Engineer: A tyrosine on a target helix sits where glutamine, methionine and leucine side chains of a 93-residue minibinder converge. The target is a bacterial carboxymuconolactone decarboxylase-like domain-containing protein.

Target sequence: MNYAKISPKIMNPLYKCYDEIQKCELDQSLILLVEMRTSQINGCAYCCRLHAEMGRKLGIEEEKLDKLPGWFNSRIYNQKEVLALEWCEALTIGLRDKDLNDLRERLEELFSEKELVDLTSAISVMNALNRMAISIGDHS

Starting binder: GVREDLSEIFDEFHPIIEIFRKYGDELTEEDLEEIRQESAEIKEELAEVAAEIKADPDLNTQEIMLFLGVVEGMGASIDRNIARGRARIAAAQ

The predicted pose of the binder on its target:
């Protein structure tokens, strides 16, 4: 179903949050990587395609996009990227089973408080958008 | 269609973003004003596409709304880079 057309009063604020995230001061290439990775984890195929297309047009190195499903065993990602990808994994998979304190402290060494809120918001909003698409979206 | 229009606007913003990545600390006030003027023209094109999307409920889809957000984010990034460059020049005087 086209849930954005059916319930715009609920969906449009979510799209506004996404829009503000794309406008924030945190590195937009980093945000795209975590949005794409979050979409891969959740199995949102068309979200993955959209963000991969945008990443190529934004000039993100193709190797970083291509290797993202196996990012954990790749050395092409810098320290901020690795921590952000760990964060999106922890917040998307098995959040209940994670002790977030150590990872959060490591993130706080590289990200300001505002950057960490924006990064966490980007992951959280992307999870919500993924869930709408994979559950009730039109993919067949 | 609006997807193709967004892709074209994206392609217009991209060289400007690359200029800031490569030469940001070297840009003069004249360079920054030229970029601001070019960016303003691209933003007018974007505003027309955004208005078309908002006027047609059939275009209110998650893919189009997310793509629109990315392209609007590019414009905002350029604005911040212009302001940063002008602050740098002012601080050097």
């Amino acid at each position: 179903m086209n849930y954005a057309k059916i319930s715009p009063k609920i969906m449009n604020p979510l799209y506004k949050c996404y829009d503000e995230i794309q406008k924030c001061e945190l590195d937009q290439s980093l945000i795209l990587l975590v949005e794409m990775r979050t979409s891969q984890i959740n199995g949102c195929a068309y979200c993955c395609r959209l963000h991969a297309e945008m990443g190529r047009k934004l000039g993100i190195e193709e190797e970083k996009l291509d290797k993202l499903p196996g990012w954990f065993n790749s050395r092409i990602y810098n320290q901020k990227e690795v921590l952000a990808l760990e964060w999106c994994e922890a917040l998307t998979i098995g959040l209940r089973d994670k002790d977030l304190n150590d990872l959060r402290e490591r993130l706080e060494e590289l990200f300001s408080e505002k950057e960490l809120v924006d990064l966490t918001s980007a992951i959280s909003v992307m999870n919500a958008l993924n869930r709408m698409a994979i559950s009730i979206g039109d993919h067949s | 269609g609006v997807r193709e229009d967004l892709s074209e606007i994206f392609d217009e913003f991209h060289p400007i973003i690359e200029i800031f990545r490569k030469y940001g600390d070297e840009l003069t006030e004249e360079d920054l004003e030229e970029i601001r003027q070019e960016s303003a023209e691209i933003k007018e094109e974007l505003a027309e596409v955004a208005a078309e999307i908002k006027a047609d409920p059939d275009l209110n889809t998650q893919e189009i709304m997310l793509f629109l957000g990315v392209v609007e984010g590019m414009g905002a990034s350029i604005d911040r880079n212009i302001a940063r460059g002008r602050a740098r020049i002012a601080a050097a005087q």

How do they meet?

Analyst: That tyrosine is Y15. Binder helix 3 covers it and a hydrophobic stretch formed by target Y18, L50, M54, L58 and L129. Helix 1 lies beside target K57, and a loop reaches the target's N-terminus. All structures and outcomes here are computed predictions, not measurements, with binding judged by a model's scoring of the interface. Each candidate is compared with the parent sequence, the best design so far.

Engineer: What comes of R21→Y/E63→S, in helices 1 and 3?

Analyst: Predicted affinity decreases sharply, and the binder cannot be placed reliably. R21 only grazes target L58, while E63 rests against target Y46. Losing the latter contact may matter more, but the pair does not separate the effects.

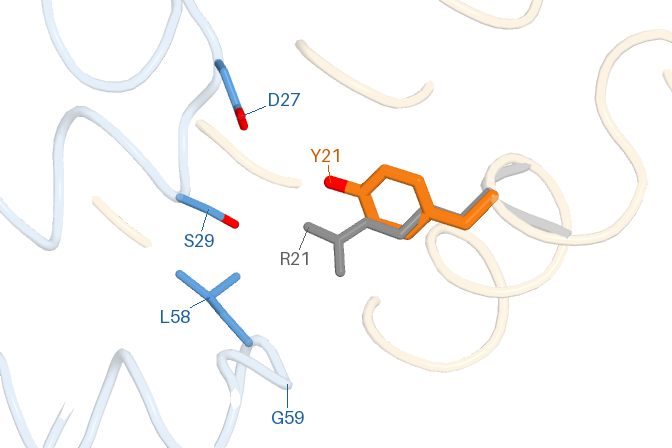
R21→Y laid onto the parent's pose near target S29 and L58, with the old side chain gray, the new one orange and target residues blue. In every panel, a dashed line is a polar contact in that particular model; the text goes by what most predictions agree on, which may be fewer bonds.

Engineer: And Q62→P, early in helix 3?

Analyst: It is computed to be unfavorable. Q62 hydrogen-bonds to target Y3, Y15 and the L129 backbone, and with proline the docking becomes uncertain. Proline cannot make those bonds and may also distort the local backbone.

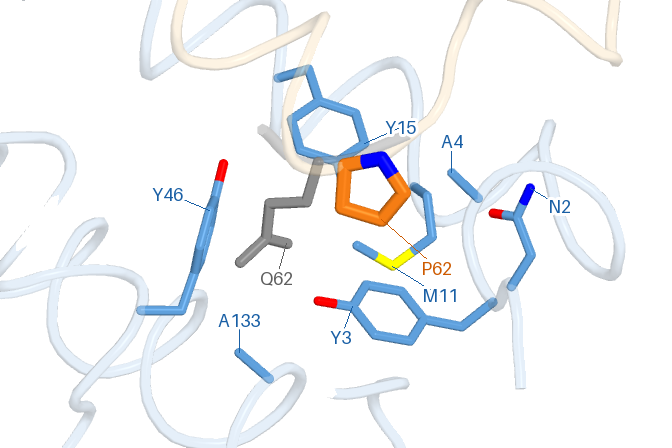
Q62→P beside target Y3, Y15 and Y46.

Engineer: What about R21→T alone?

Analyst: Predicted affinity is essentially unchanged. Threonine gives up the faint touch on target L58, while binder H14 gains contact with target K57. The arginine appears dispensable, and the starting design remains the parent sequence.

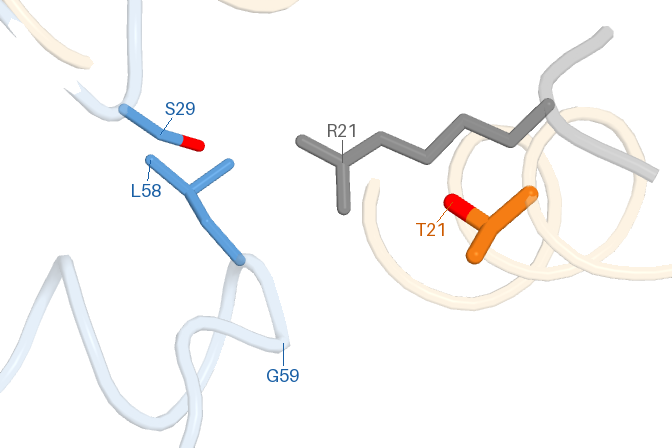
R21→T near target S29, L58 and G59.

Engineer: How does V70→F fare, further along helix 3?

Analyst: It is expected to enhance affinity and is carried forward. Valine touches target Y18 and M54. Phenylalanine leaves Y18 but spans Q28, L32, M54 and L58, and its backbone hydrogen-bonds to Q28. The larger ring probably fills this mostly hydrophobic patch better.

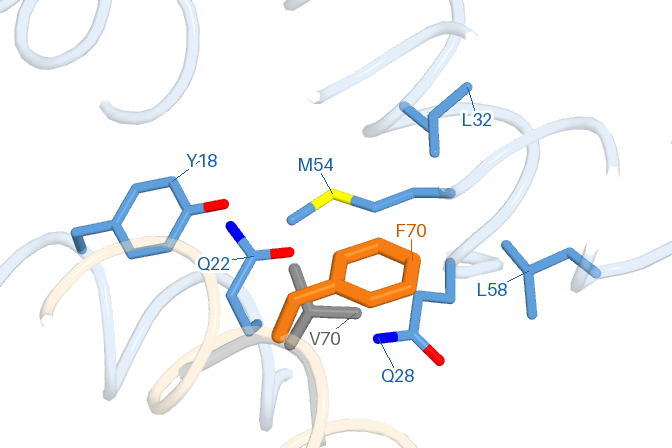
V70→F among target Q28, L32, M54 and L58.

Engineer: On that parent sequence, what does Q62→W/F70→V do?

Analyst: This candidate is far inferior by the score. Tryptophan contacts target C47, M126, L129 and A133 but lacks glutamine's hydrogen bonds, and valine no longer reaches L32. Binder N60 also loses target A4, and binder R3 its salt bridge to target E53. Undoing the phenylalanine likely explains some of the drop, leaving tryptophan's share unknown.

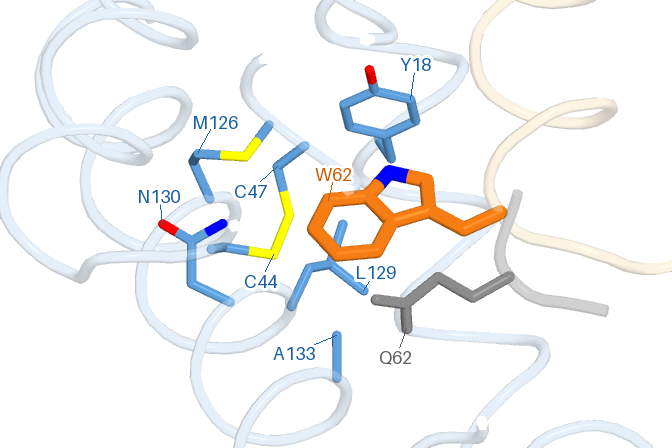
Q62→W among target C47, M126, L129 and A133.

Engineer: And F10→D/E63→V, in helices 1 and 3?

Analyst: The pair is predicted to destabilize the complex severely, leaving no dependable arrangement. In the parent sequence, F10 lies against target M54 and K57, while E63 meets Y46 and forms a salt bridge with R49. Hydrophobic cover and a charge pair disappear together, so either could be responsible.

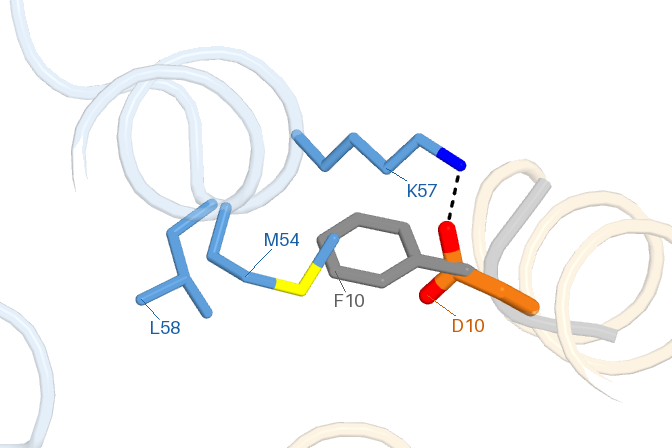
F10→D beside target M54, K57 and L58.

Engineer: What happens with G73→N in helix 3?

Analyst: It is expected to reduce affinity greatly. The glycine just skims target Q22, K23 and Q28, and the variant has no trustworthy placement. I infer that the helix passes too close to the target here to fit asparagine.

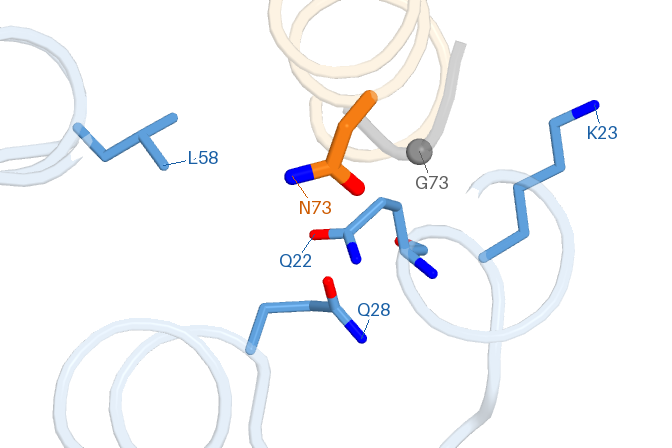
G73→N facing target Q22, K23 and Q28.

Engineer: And its neighbor, E72→W?

Analyst: The computed effect is about neutral. Glutamate sits near the like-charged target D19. Tryptophan removes that pairing and leans on target K23, but binder N60 loses its hydrogen bond to target N12. These changes may cancel, and the substitution is not kept.

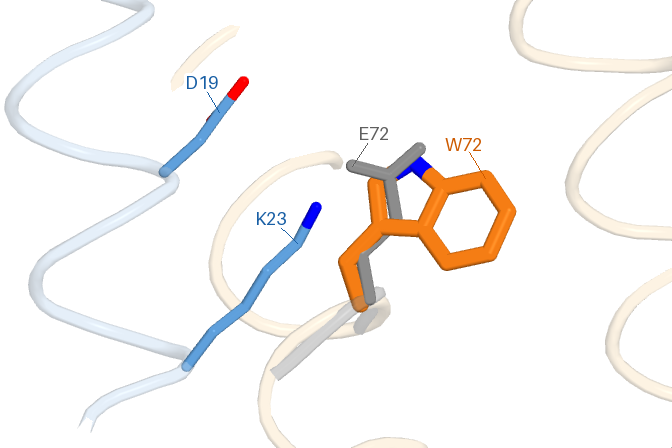
E72→W near target D19 and K23.

Engineer: How about P57→E/G69→W, in the loop and helix 3?

Analyst: Predicted affinity decreases steeply, with no clear binding mode. P57 lightly touches target K5, and G69 sits just off Y18, D19 and Q22. Crowding by tryptophan is plausible, although replacing proline could also alter the loop.

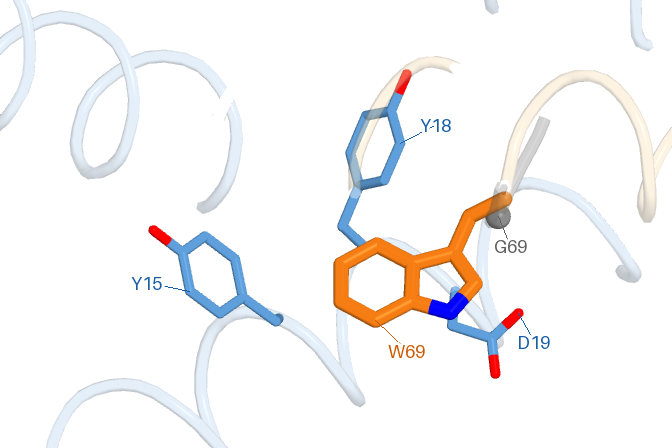
G69→W facing target Y15, Y18 and D19.

Engineer: What of N60→Q/E72→S, also in the loop and helix 3?

Analyst: This candidate is superior by the score and becomes the parent sequence. Q60 gives up asparagine's hydrogen bonds to target N12 and the A4 backbone, and S72 only brushes K23. The binder's P57 backbone gains a bond to target N2, while Q62 loses one to target Y46. Less repulsion from target D19 may help, but tryptophan removes that charge without benefit, so neither substitution earns sole credit.

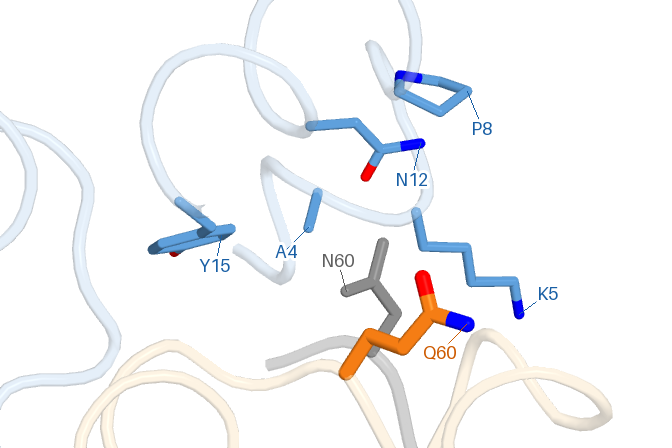
N60→Q near target A4, K5 and N12.

Engineer: What does Q62→L give?

Analyst: Predicted affinity holds about level, and glutamine stays. Leucine keeps contact with target Y15 but none of the hydrogen bonds, while binder E63 gains one to target Y46. Glutamine's polar network therefore seems replaceable by a hydrophobic side chain of similar size.

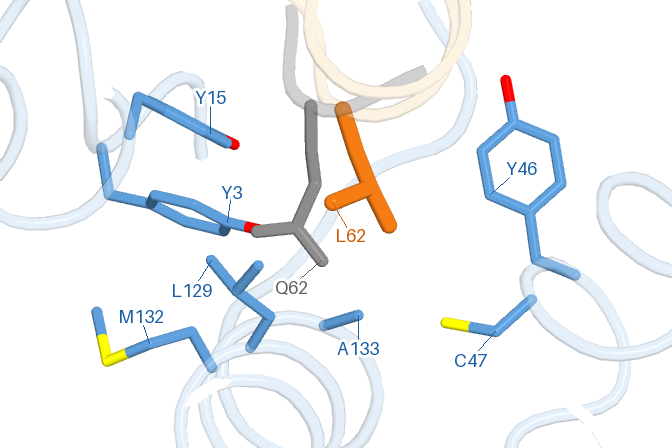
Q62→L among target Y3, Y15, Y46 and L129.

Engineer: And L66→S, a turn along helix 3?

Analyst: That is computed to be highly unfavorable. Leucine nestles among target Y15, Y18, L50 and L129, and with serine the complex cannot be modelled with confidence. A small polar group presumably leaves this hydrophobic pocket unfilled.

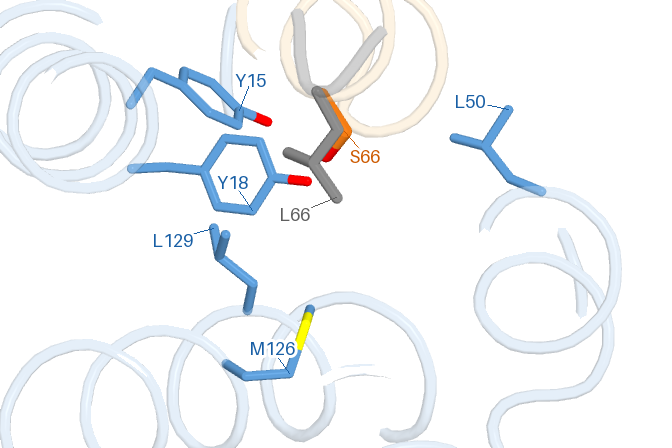
L66→S among target Y15, Y18, L50 and L129.

Engineer: How does M65→Q/G69→L compare, both in helix 3?

Analyst: It is expected to reduce affinity by a wide margin. Q65 touches target Y15 as methionine does, and L69 adds contact with Y15, Y18 and D19. However, binder E63 and L66 both lose target L50. The added bulk may lever the helix out of position, though the substitution at 65 could contribute.

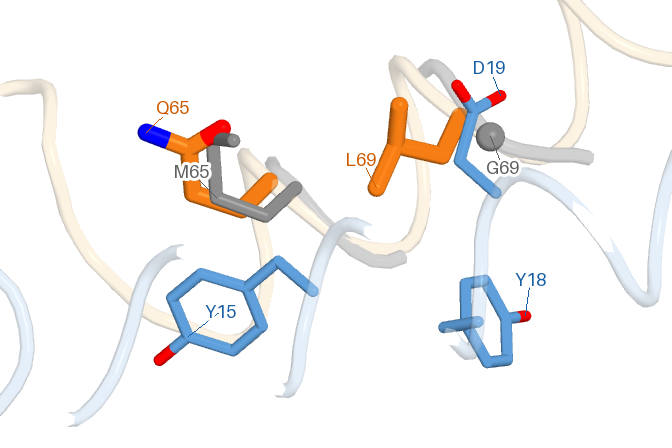
M65→Q/G69→L beside target Y15, Y18 and D19.

Engineer: Back in the loop, what about Q60→D?

Analyst: The candidate is inferior by the score. Aspartate settles against target A4, which glutamine hardly reaches, but the bond from binder P57 to target N2 disappears. A shifted loop is one possible reason.

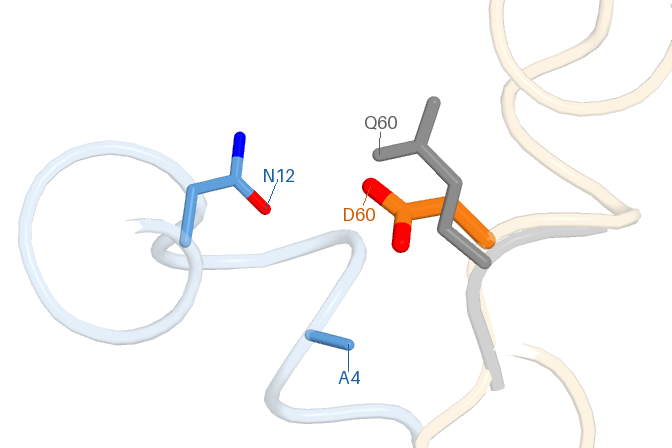
Q60→D near target A4 and N12.

Engineer: And Q62→E?

Analyst: Predicted affinity decreases. Glutamate retains the hydrogen bond to target Y3 and contact with L129, but loses Y15 and the bond to the L129 backbone. Since leucine is tolerated without hydrogen bonds, the likelier cost is partly burying a negative charge.

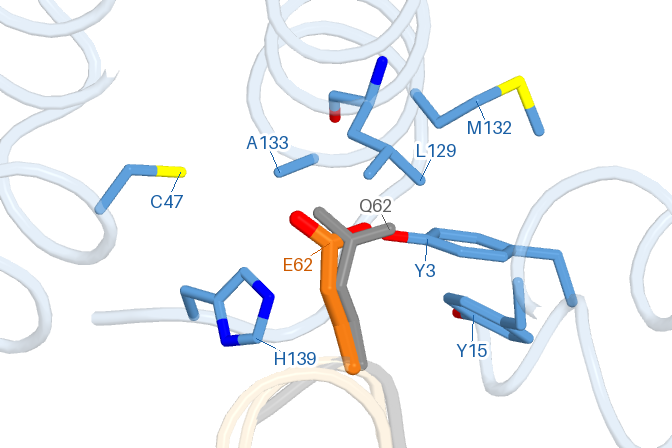
Q62→E among target Y3, Y15 and L129.

Engineer: What follows from R80→D, later in helix 3?

Analyst: It is predicted to destabilize the complex substantially. Arginine hydrogen-bonds to the backbone of target K23 and C24 and lies along E25. Aspartate makes no lasting contact, and binder F70 loses target Q28. A short acid cannot donate those bonds and may be repelled by E25.

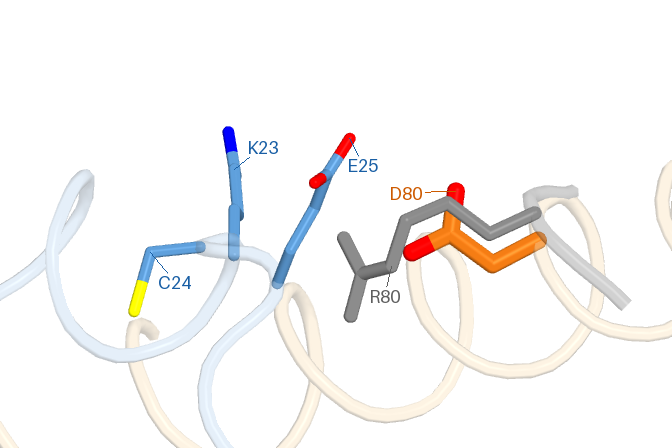
R80→D beside target K23, C24 and E25.

Engineer: And M74→E, in the same helix?

Analyst: Predicted affinity increases, making this the parent sequence. Methionine has only a glancing contact with target Q28, and glutamate with L58. Elsewhere, binder Q62 regains target Y46 and binder F67 reaches target K57, while F10 loses target L58 and F70 loses target Q28. These mixed contacts do not clearly explain the gain.

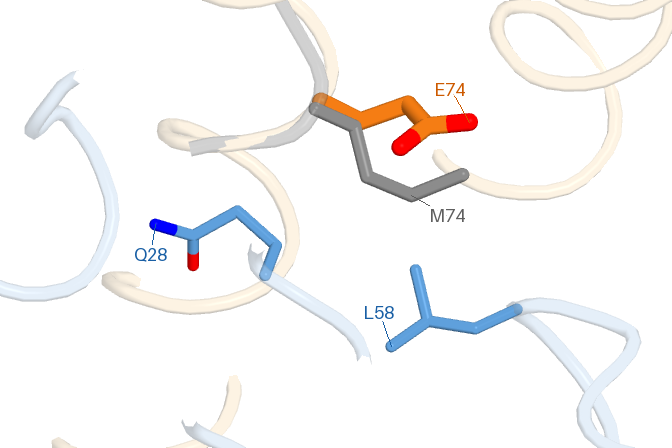
M74→E near target Q28 and L58.

Engineer: What does F10→E/L66→Y do, across helices 1 and 3?

Analyst: The pair is computed to be unfavorable. Tyrosine keeps leucine's partners and adds target C47, H51 and M54. E10 still touches target K57, but binder S7 and D11 lose their hydrogen bond and salt bridge to that lysine. An overfilled pocket or a loosened helix 1 could each outweigh the added contact.

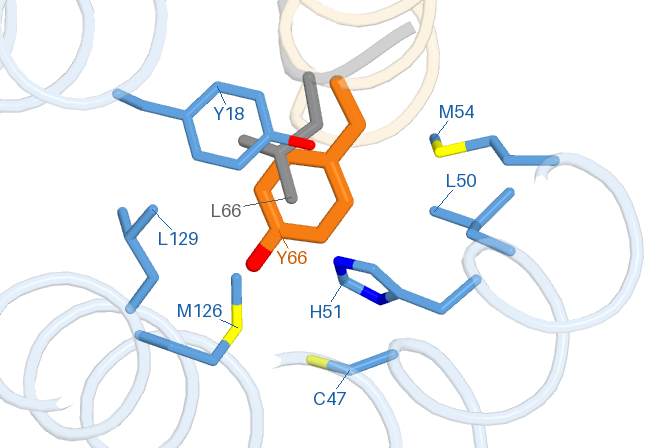
L66→Y among target Y18, C47, L50, H51 and M54.

Engineer: How about R3→V, at the start of helix 1?

Analyst: No appreciable change in affinity is predicted, so R3 stays. Arginine forms a salt bridge with target E53 but also sits near the positive R49. Valine makes no consistent contact, so attraction and repulsion probably vanish together.

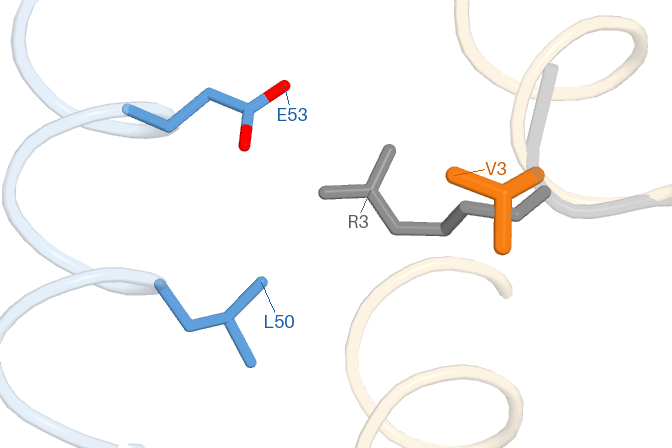
R3→V near target L50 and E53.

Engineer: Which design is best overall?

Analyst: The one carrying N60→Q/V70→F/E72→S/M74→E. It is far superior to the start by the score, and its interface is predicted with confidence.

Final binder: GVREDLSEIFDEFHPIIEIFRKYGDELTEEDLEEIRQESAEIKEELAEVAAEIKADPDLQTQEIMLFLGFVSGEGASIDRNIARGRARIAAAQ

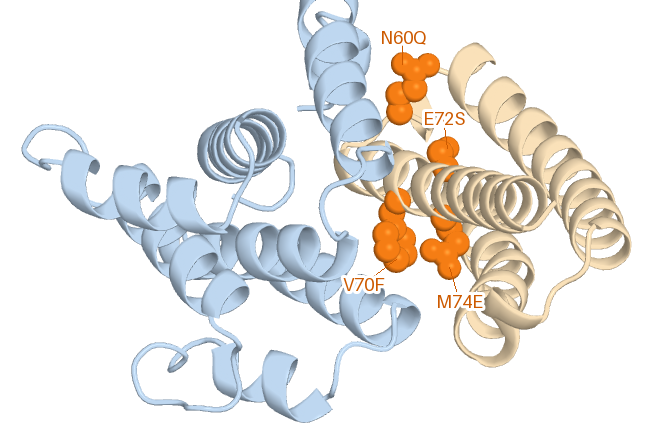
The final complex, with the target pale blue, the binder pale orange and side chains that differ from the start as orange spheres.

Engineer: What does this target want from a binder?

Analyst: The predictions favor a hydrophobic face on helix 3, with leucine at 66 among target Y15, Y18, L50 and L129, and phenylalanine at 70 over M54 and L58. They favor arginine at 80, reaching the target backbone at K23, and an uncharged, medium-sized residue at 62, where glutamine or leucine serves better than proline or glutamate. Binder S7, F10, D11 and H14 surround target K57, and binder E63 pairs with target R49, though none is tested alone.

At the edges, the best design has Q60, S72 and E74, for less certain reasons, while positions 3 and 21 tolerate losing arginine. The predictions argue against a small polar residue at 66, an acid at 60, 62 or 80, and added bulk at G73. The same probably holds for G69, although that evidence comes only from paired substitutions.